The target, an anti-sigma-factor antagonist (STAS) domain protein from Piscirickettsiaceae: MSLTSRVTEDAVNIYVEGNFDIGCYDEFNKALNDNLNTSSKFVIDLSKTTYMDSSALGMMLLLREKLGGQSSKVEFINVNDSVMKILCDAKFDQLFTINP

The starting binder, an antibody Fv: VH: EVQLVQSGAEVKKPGESLKISCKGSGYTFTDFFIGWVRQMPGKGLEWMGIIDISFSYARYSPSFQGQVTISADKSITTAYLQWSSLKASDTAMYYCARLSPPPNDGEMYWGQGTLVTVSS VL: DIVMTQTPLSSPVTLGQPASISCRSSQSLLDWIGDNLLSWLQQRPGQPPRLLIYKASTRFSGVPDRFSGSGAGTDFTLKISRVEAEDVGVYYCMQLMSLPFTFGGGTKVEIK

Folding the sequences together gives this model.
């Protein structure tokens, strides 16, 4: 299982184990279709994430736009050093809240 | 102009190795994915796998996992499909295709194909 | 795996007449953005595949307007409004929602 979600009082929590890549698109889509209207805040938990690819970065940008761009509440948590480099190289530190 | 130019046709014997290429031009190579598709003689299209060029990271269809290796060399804007030991059943046309990441999911450009013939 | 079912298998058509090709997927191809991740490909005899339509209804650059795509969710249609001799070939639908990406079995369009 590479992607799961859990709704809490405060947020939709998305958990990605292993590779956050183009193979996650369908599961990411299902999580969003089920939960876009349940909370304004999304938390992407990367504690078990080893890779992110161009598709994962694109999915996050589309989520940000869907949730209102600059006013969106999307954050990354539990980010390891290699994934942090990927996010920072893509300038995600300027677009999202990142809590290592 | 976006172009994908594949290496020429190959005639091989079972057990030999092979690496075929797909050279991209007319675009920023690292911004896109390259996928590989097999078409056996007289048959339809089969997805083999895909590589995210920027990350040098490949995913394979289950039918092809362990059967081929997909790789790329960013310095010469080229992706590869490789067998360590060919079988006669690998006789087919092989296409590469450039895939766009979101938001342009589904945009594609196709190479001209590489015919691989494997026979005793 | 998402199964793509294409009908008809063969579509012989008189020049200048319309052709219609159906594609059904085993699950919805509609994403959270509102796009249907379904492409239509053309393969002329002896040639590589060529993209005609992506996101179910968006015509790719350079594709004549006699080609149109429609449908949503699990049911999709490719139409050729007036078939020309150069339209002979095999047409495939392809889903891009879930790996492995999968193709329909193909529809051969030919002139009768």
């Amino acid at each position: 299982m590479s992607l799961t979600s859990r709704v809490t009082e405060d947020a939709v929590n998305i958990y990605v184990e292993g590779n956050f890549d183009i193979g996650c698109y369908d599961e990411f889509n299902k999580a969003l279709n089920d939960n876009l209207n349940t909370s304004s805040k999304f938390v992407i938990d990367l504690s078990k994430t080893t890779y992110m690819d161009s598709s994962a970065l694109g999915m996050m940008l589309l989520l940000r736009e869907k949730l209102g761009g600059q006013s969106s509440k999307v954050e990354f948590i539990n980010v390891n050093d290699s994934v942090m480099k990927i996010l920072c190289d893509a300038k995600f530190d300027q677009l999202f809240t990142i809590n290592p | 102009e976006v172009q994908l130019v594949q290496s020429g046709a190959e005639v091989k014997k079972p057990g030999e190795s092979l690496k075929i290429s797909c050279k991209g031009s007319g675009y920023t190579f690292t911004d896109f994915f390259i996928g590989w598709v097999r078409q056996m003689p007289g048959k339809g299209l089969e997805w083999m796998g895909i590589i995210d060029i920027s990350f040098s990271y490949a995913r394979y269809s289950p039918s092809f996992q362990g059967q081929v290796t997909i790789s790329a060399d960013k310095s010469i804007t080229t992706a590869y499909l490789q067998w360590s030991s060919l079988k006669a059943s690998d006789t087919a046309m092989y296409y590469c295709a450039r895939l766009s990441p979101p938001p342009n999911d589904g945009e594609m450009y196709w190479g001209q194909g590489t015919l691989v013939t494997v026979s005793s | 795996d998402i199964v793509m079912t294409q009908t008809p298998l063969s579509s012989p058509v008189t020049l200048g007449q319309p052709a219609s090709i159906s594609c059904r997927s085993s699950q919805s191809l509609l994403d959270w953005i509102g796009d249907n991740l379904l492409s239509w490909l053309q393969q002329r005899p002896g040639q590589p595949p060529r993209l005609l339509i992506y996101k179910a209804s968006t015509r790719f650059s350079g594709v004549p307007d006699r080609f149109s795509g429609s449908g949503a969710g699990t049911d999709f249609t490719l139409k050729i409004s007036r078939v020309e001799a150069e339209d002979v070939g095999v047409y495939y639908c392809m889903q891009l929602m879930s790996l492995p990406f999968t193709f329909g079995g193909g529809t051969k369009v030919e002139i009768k």

The site was mostly helical. It included target residues I22, Y25, F28, L32, S54, S55 and L62, along with the loop residues D21, Y51 and D53. Numbering runs sequentially along each chain and follows no antibody scheme. Every structure and binding effect here is a model's plausible estimate, and none was measured.

## Mutant 1: heavy-chain 50 and 52

The heavy-chain replacements I to V at position 50 and D to L at position 52 were computed to be strongly unfavorable. I50 had touched target I22, and D52 had hydrogen-bonded to the side chain and backbone of target S54. Leucine's side chain cannot form such bonds, but the mutant could not be placed reliably, so the cause remained uncertain. The starting design stayed the incumbent.

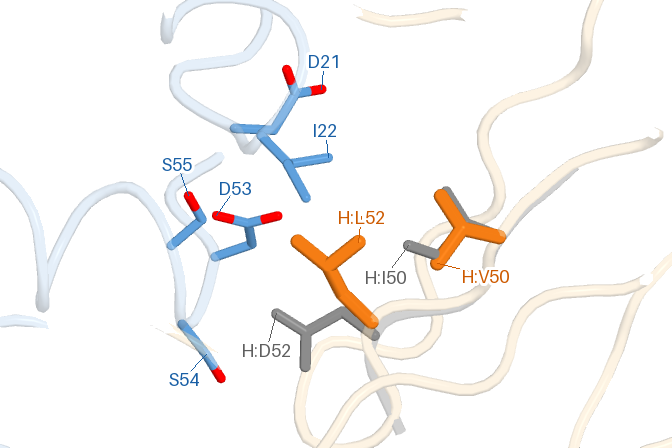
Heavy-chain D52L and I50V laid onto the earlier pose, with old side chains gray, new ones orange, and target residues including I22 and S54 blue. Here and below, any dashes link polar atoms that lie close in one sampled model; only those that persist from model to model count as bonds in the text.

## Mutant 2: heavy-chain 105, light-chain 99

Heavy-chain D to Y at position 105 with light-chain L to M at position 99 left predicted binding about the same. Y105 traded a hydrogen bond to target Y25 for packing against target Y25 and I22. Meanwhile I22 lost contact with light-chain positions 99 and 101 and heavy-chain I50, perhaps cancelling any gain. Neither replacement was kept.

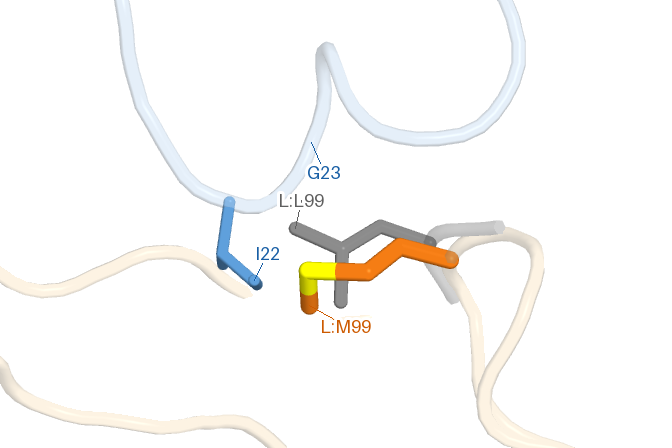
Light-chain L99M beside target I22 and G23.

## Mutant 3: heavy-chain 54 and 57

With heavy-chain S to R at position 54 and Y to H at position 57, the antibody was predicted to bind more tightly and became the incumbent. Position 54 only grazed target S54, before and after. Histidine gave up target N19, kept the hydrogen bond to target D21 and added one to target Y51. Its compact polar ring may suit these loops, though neither replacement was tested alone.

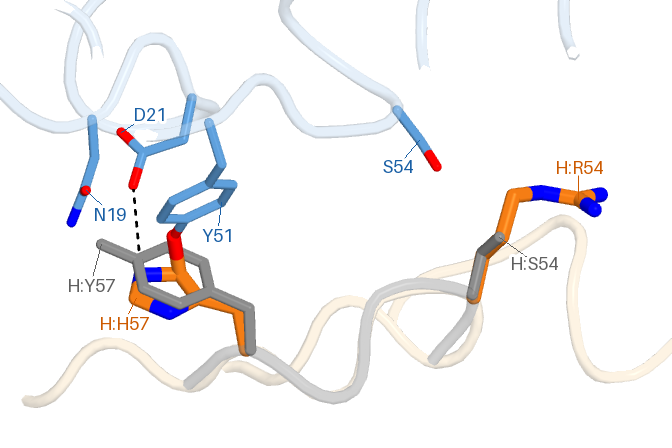
Heavy-chain Y57H and S54R with target N19, D21, Y51 and S54.

## Mutant 4: heavy-chain 33 and 52

Heavy-chain F to Q at position 33 and D to R at position 52 were expected to hurt badly and were dropped. No dependable complex emerged. Arginine might seem a natural partner for nearby target D53, but the pair removed both the aspartate bonded to target S54 and the ring covering target I22, S54 and S55.

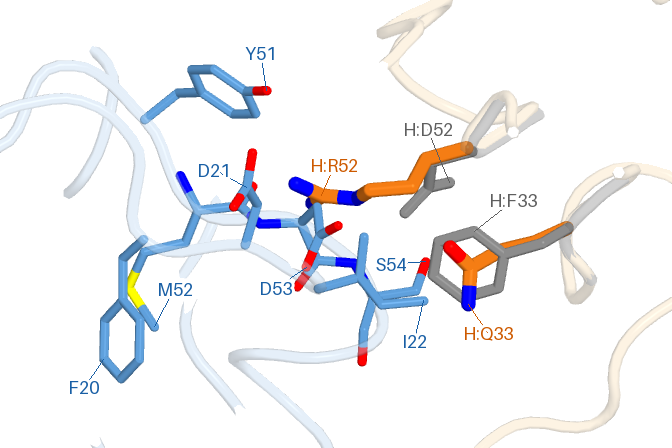
Heavy-chain D52R and F33Q laid onto the earlier pose near target I22, D53 and S54.

## Mutant 5: light-chain 32

Light-chain W to M at position 32 was predicted to destabilize the complex severely. Methionine retained target F28 and L32 and the backbone hydrogen bond to target N29, but lost packing against target Y25, N29, L36 and M59. This broad, largely hydrophobic patch probably favors a sizable aromatic ring over a slender chain. The incumbent stood.

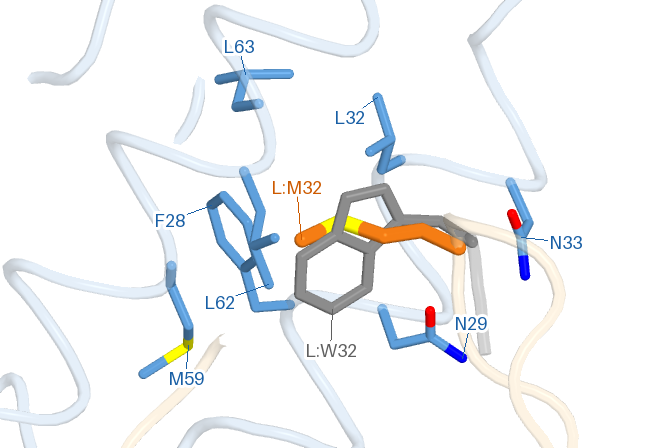
Light-chain W32M among target F28, N29, L32, M59 and L62.

## Mutant 6: heavy-chain 55

Heavy-chain F to L at position 55 was computed to be unfavorable. Leucine still met target D53 but no longer reached target L57 or I86, suggesting that the ring's reach to these hydrophobic residues mattered. Phenylalanine stayed.

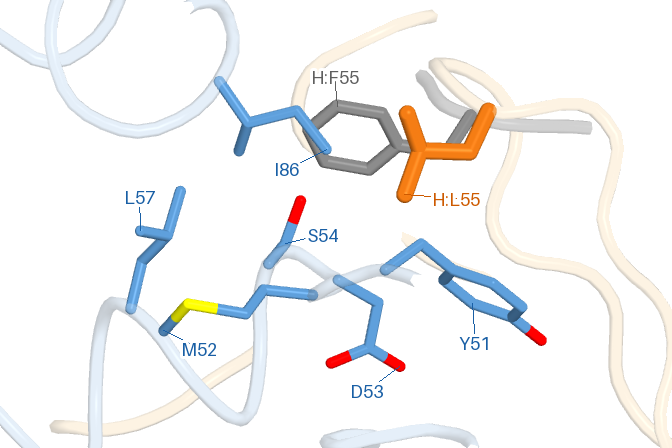
Heavy-chain F55L near target D53, L57 and I86.

## Mutant 7: heavy-chain 33 and 50

A mutant carrying heavy-chain F to S at position 33 and I to N at position 50 was predicted to bind far more weakly and was discarded. Both original residues had rested against target I22. Small polar side chains would presumably cover it poorly, although the modelled arrangement was too uncertain to show this.

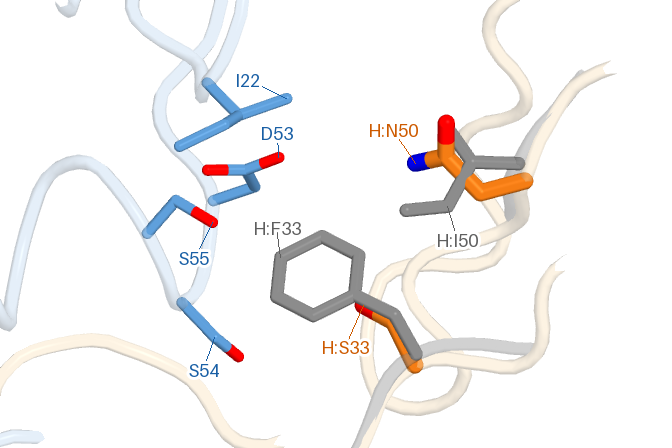
Heavy-chain F33S and I50N with target I22, D53, S54 and S55.

## Mutant 8: heavy-chain 59, light-chain 32

Heavy-chain R to K at position 59 plus light-chain W to H at position 32 was expected to hurt greatly, leaving the incumbent in place. Lysine could in principle preserve the salt bridge to target D21, whereas histidine seems small and polar for target F28, L32 and L62. Without a trustworthy structure, that reading remained conjecture.

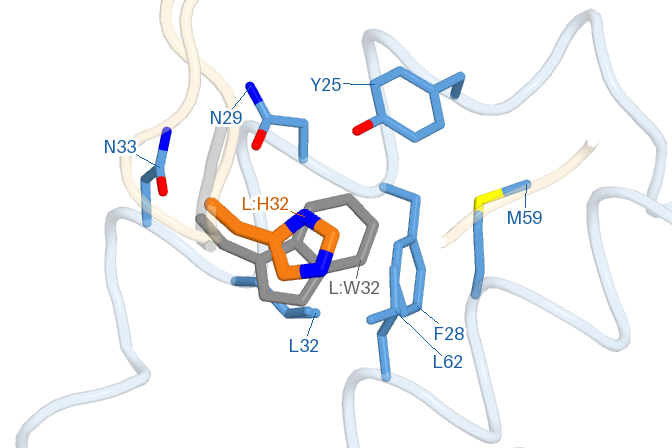
Light-chain W32H with target Y25, F28, L32 and L62.

## Mutant 9: heavy-chain 57, light-chain 32

Together, heavy-chain H to Y at position 57 and light-chain W to F at position 32 were predicted to destabilize the complex, and the mutant was set aside. Tyrosine regained target N19 but lost the hydrogen bond to target Y51. Phenylalanine exchanged packing against target Y25, N29 and M59 for L63 and K66. Either trade could have been responsible.

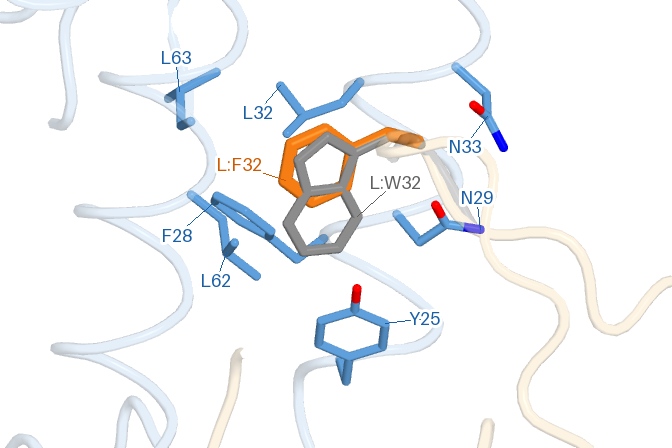
Light-chain W32F among target Y25, F28, L32, L62 and L63.

## Mutant 10: heavy-chain 52

On its own, heavy-chain D to Y at position 52 was computed to be highly unfavorable, with no reliable binding geometry. Aspartate's hydrogen bonds to target S54 probably outweighed any repulsion from target D53, and a larger residue may also not fit. Aspartate was retained.

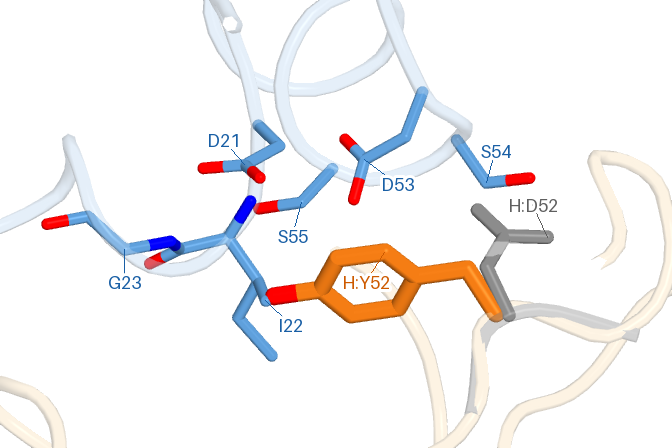
Heavy-chain D52Y laid onto the earlier pose beside target D53, S54 and S55.

## Mutant 11: heavy-chain 55 and 59

With heavy-chain F to L at position 55 and R to K at position 59, the antibody was predicted to bind more weakly. Lysine maintained the salt bridge to target D21. However, leucine again lost target L57 and I86, and heavy-chain D52 lost a hydrogen bond to target S54, both plausible costs. The incumbent was unchanged.

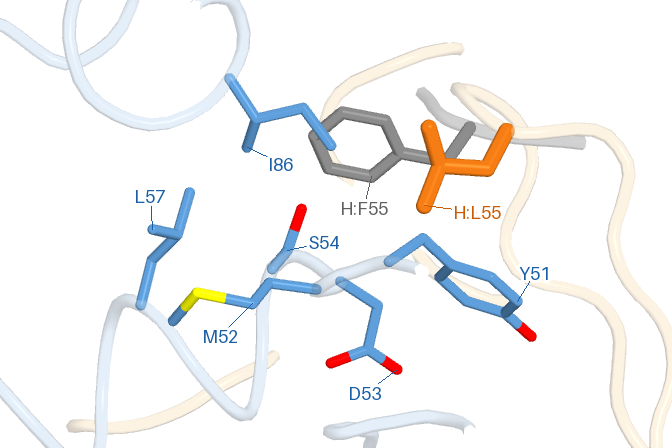
Heavy-chain F55L with target Y51, D53, L57 and I86.

## Mutant 12: heavy-chain 101 and 103

Heavy-chain P to L at position 101 and P to T at position 103 were expected to hurt and were not adopted. Their contacts with target S54 and L62 survived, and L101 added target S55. Elsewhere, amid some gains, heavy-chain P102 lost target G58 and light-chain L30 lost its backbone bond to target N29. These mixed changes offered no clear explanation.

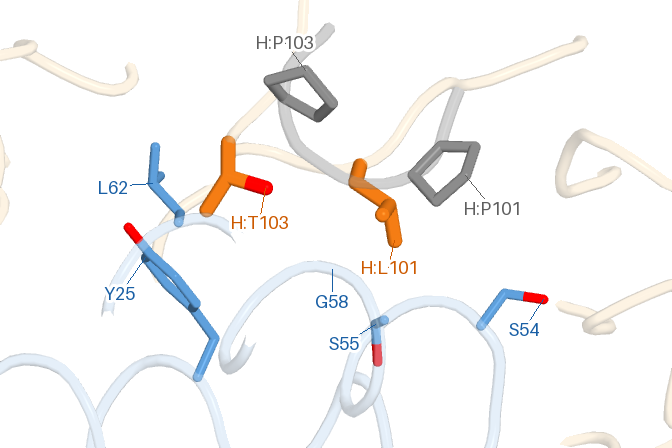
Heavy-chain P101L and P103T near target S54, S55, G58 and L62.

## Mutant 13: heavy-chain 102

Heavy-chain P to L at position 102 was predicted to stabilize the complex, giving a new incumbent. Leucine kept target G58 and L62 while releasing target Y25 and S55. Its neighbors took those over: heavy-chain P101 formed a backbone hydrogen bond to S55, and heavy-chain P103 moved from L62 to Y25. The benefit may have come from this resettling of the loop, despite some lost light-chain contacts.

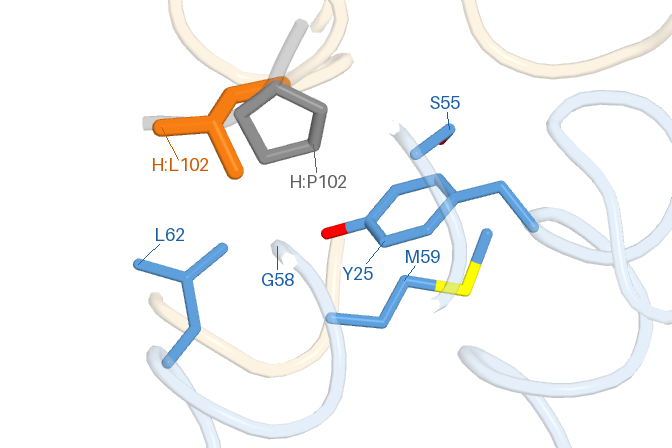
Heavy-chain P102L with target Y25, S55, G58 and L62.

## Mutant 14: light-chain 33 and 37

The light-chain replacements I to L at position 33 and L to W at position 37 were computed to be unfavorable. Position 33 largely withdrew from target L62, and position 37 from target Y25. Heavy-chain L102 also lost its packing, and heavy-chain P101 its bond to target S55. Shape apparently mattered beyond hydrophobicity, and the incumbent held.

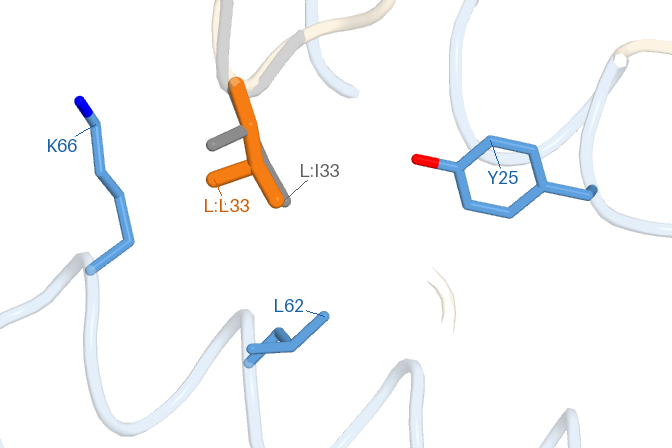
Light-chain I33L near target Y25, L62 and K66.

## Mutant 15: heavy-chain 33 and 57

Heavy-chain F to Y at position 33 with H to Y at position 57 was computed to be roughly neutral. Y33 kept target I22 and replaced packing against target S54 and S55 with a hydrogen bond to target D53. Y57 bonded to target N19 and D21. Added hydrogen bonds may only repay the cost of displacing water, and neither replacement was carried forward.

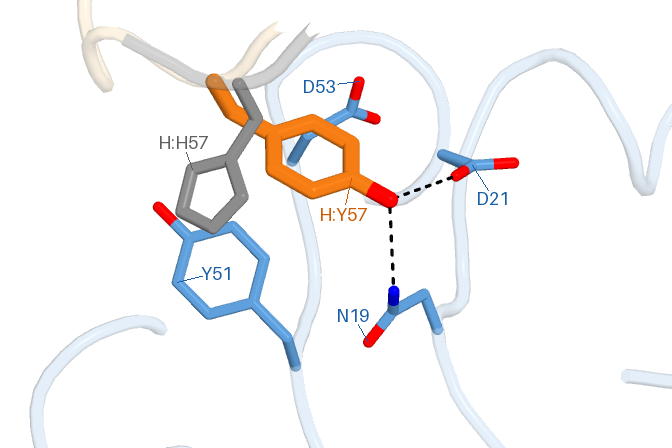
Heavy-chain H57Y beside target N19, D21, Y51 and D53.

## Mutant 16: heavy-chain 54, light-chain 32

Heavy-chain R to K at position 54 plus light-chain W to F at position 32 was expected to help, and both were kept. Position 54 remained peripheral. F32 packed against target Y25 where tryptophan had hydrogen-bonded, and it preserved the surrounding hydrophobic contacts. Heavy-chain N104 took over target L62 from heavy-chain L102, heavy-chain P103 gained target M59, and light-chain I33 gained target K66. The contrast with mutant 9 could reflect the different partner replacement or the altered heavy-chain loop.

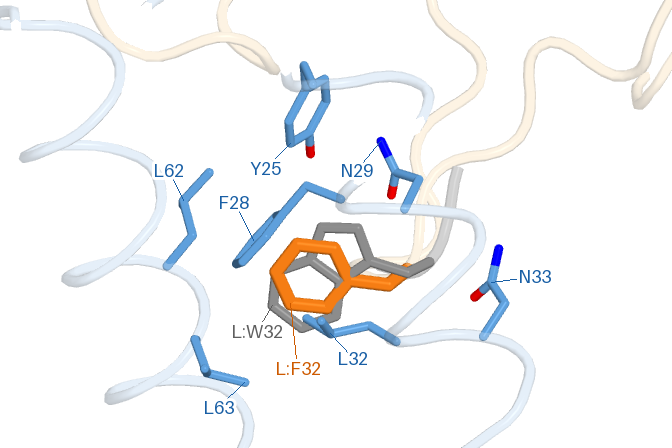
Light-chain W32F with target Y25, F28, N29, L32 and L62.

## The resulting design

Mutant 16 was best overall and was predicted to bind far more tightly than the start. It differed from the start by heavy-chain K54, H57 and L102 and light-chain F32.

Its sequence: VH: EVQLVQSGAEVKKPGESLKISCKGSGYTFTDFFIGWVRQMPGKGLEWMGIIDIKFSHARYSPSFQGQVTISADKSITTAYLQWSSLKASDTAMYYCARLSPLPNDGEMYWGQGTLVTVSS VL: DIVMTQTPLSSPVTLGQPASISCRSSQSLLDFIGDNLLSWLQQRPGQPPRLLIYKASTRFSGVPDRFSGSGAGTDFTLKISRVEAEDVGVYYCMQLMSLPFTFGGGTKVEIK

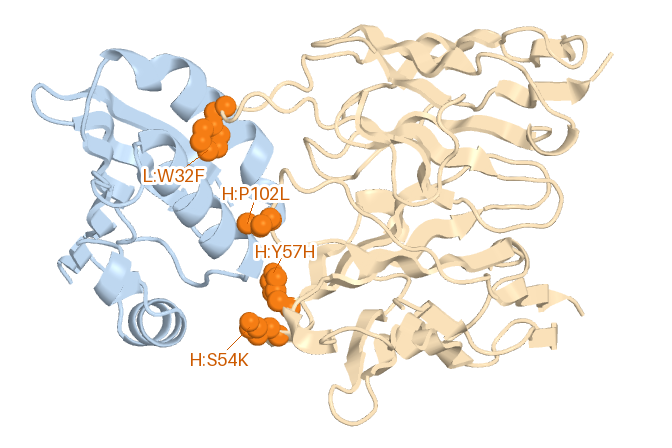
The final complex, with the target pale blue, the binder pale orange and side chains that differ from the start as orange spheres.

The predictions favored a sizable aromatic ring at light-chain 32 against the target's helices, aspartate at heavy-chain 52 to bond with target S54, phenylalanine at heavy-chain 55 to reach target L57 and I86, and leucine over proline at heavy-chain 102. Paired replacements gave less direct support for an aromatic at heavy-chain 33 and isoleucine at heavy-chain 50 around target I22. Near target D21, the best design used histidine at heavy-chain 57 and a positive charge at heavy-chain 59.

The predictions argued against methionine at light-chain 32, shrinking heavy-chain 55, putting small polar residues around target I22, or replacing heavy-chain D52 merely because a like charge lay nearby. They also disfavored the paired changes to heavy-chain P101 and P103 and to light-chain I33 and L37.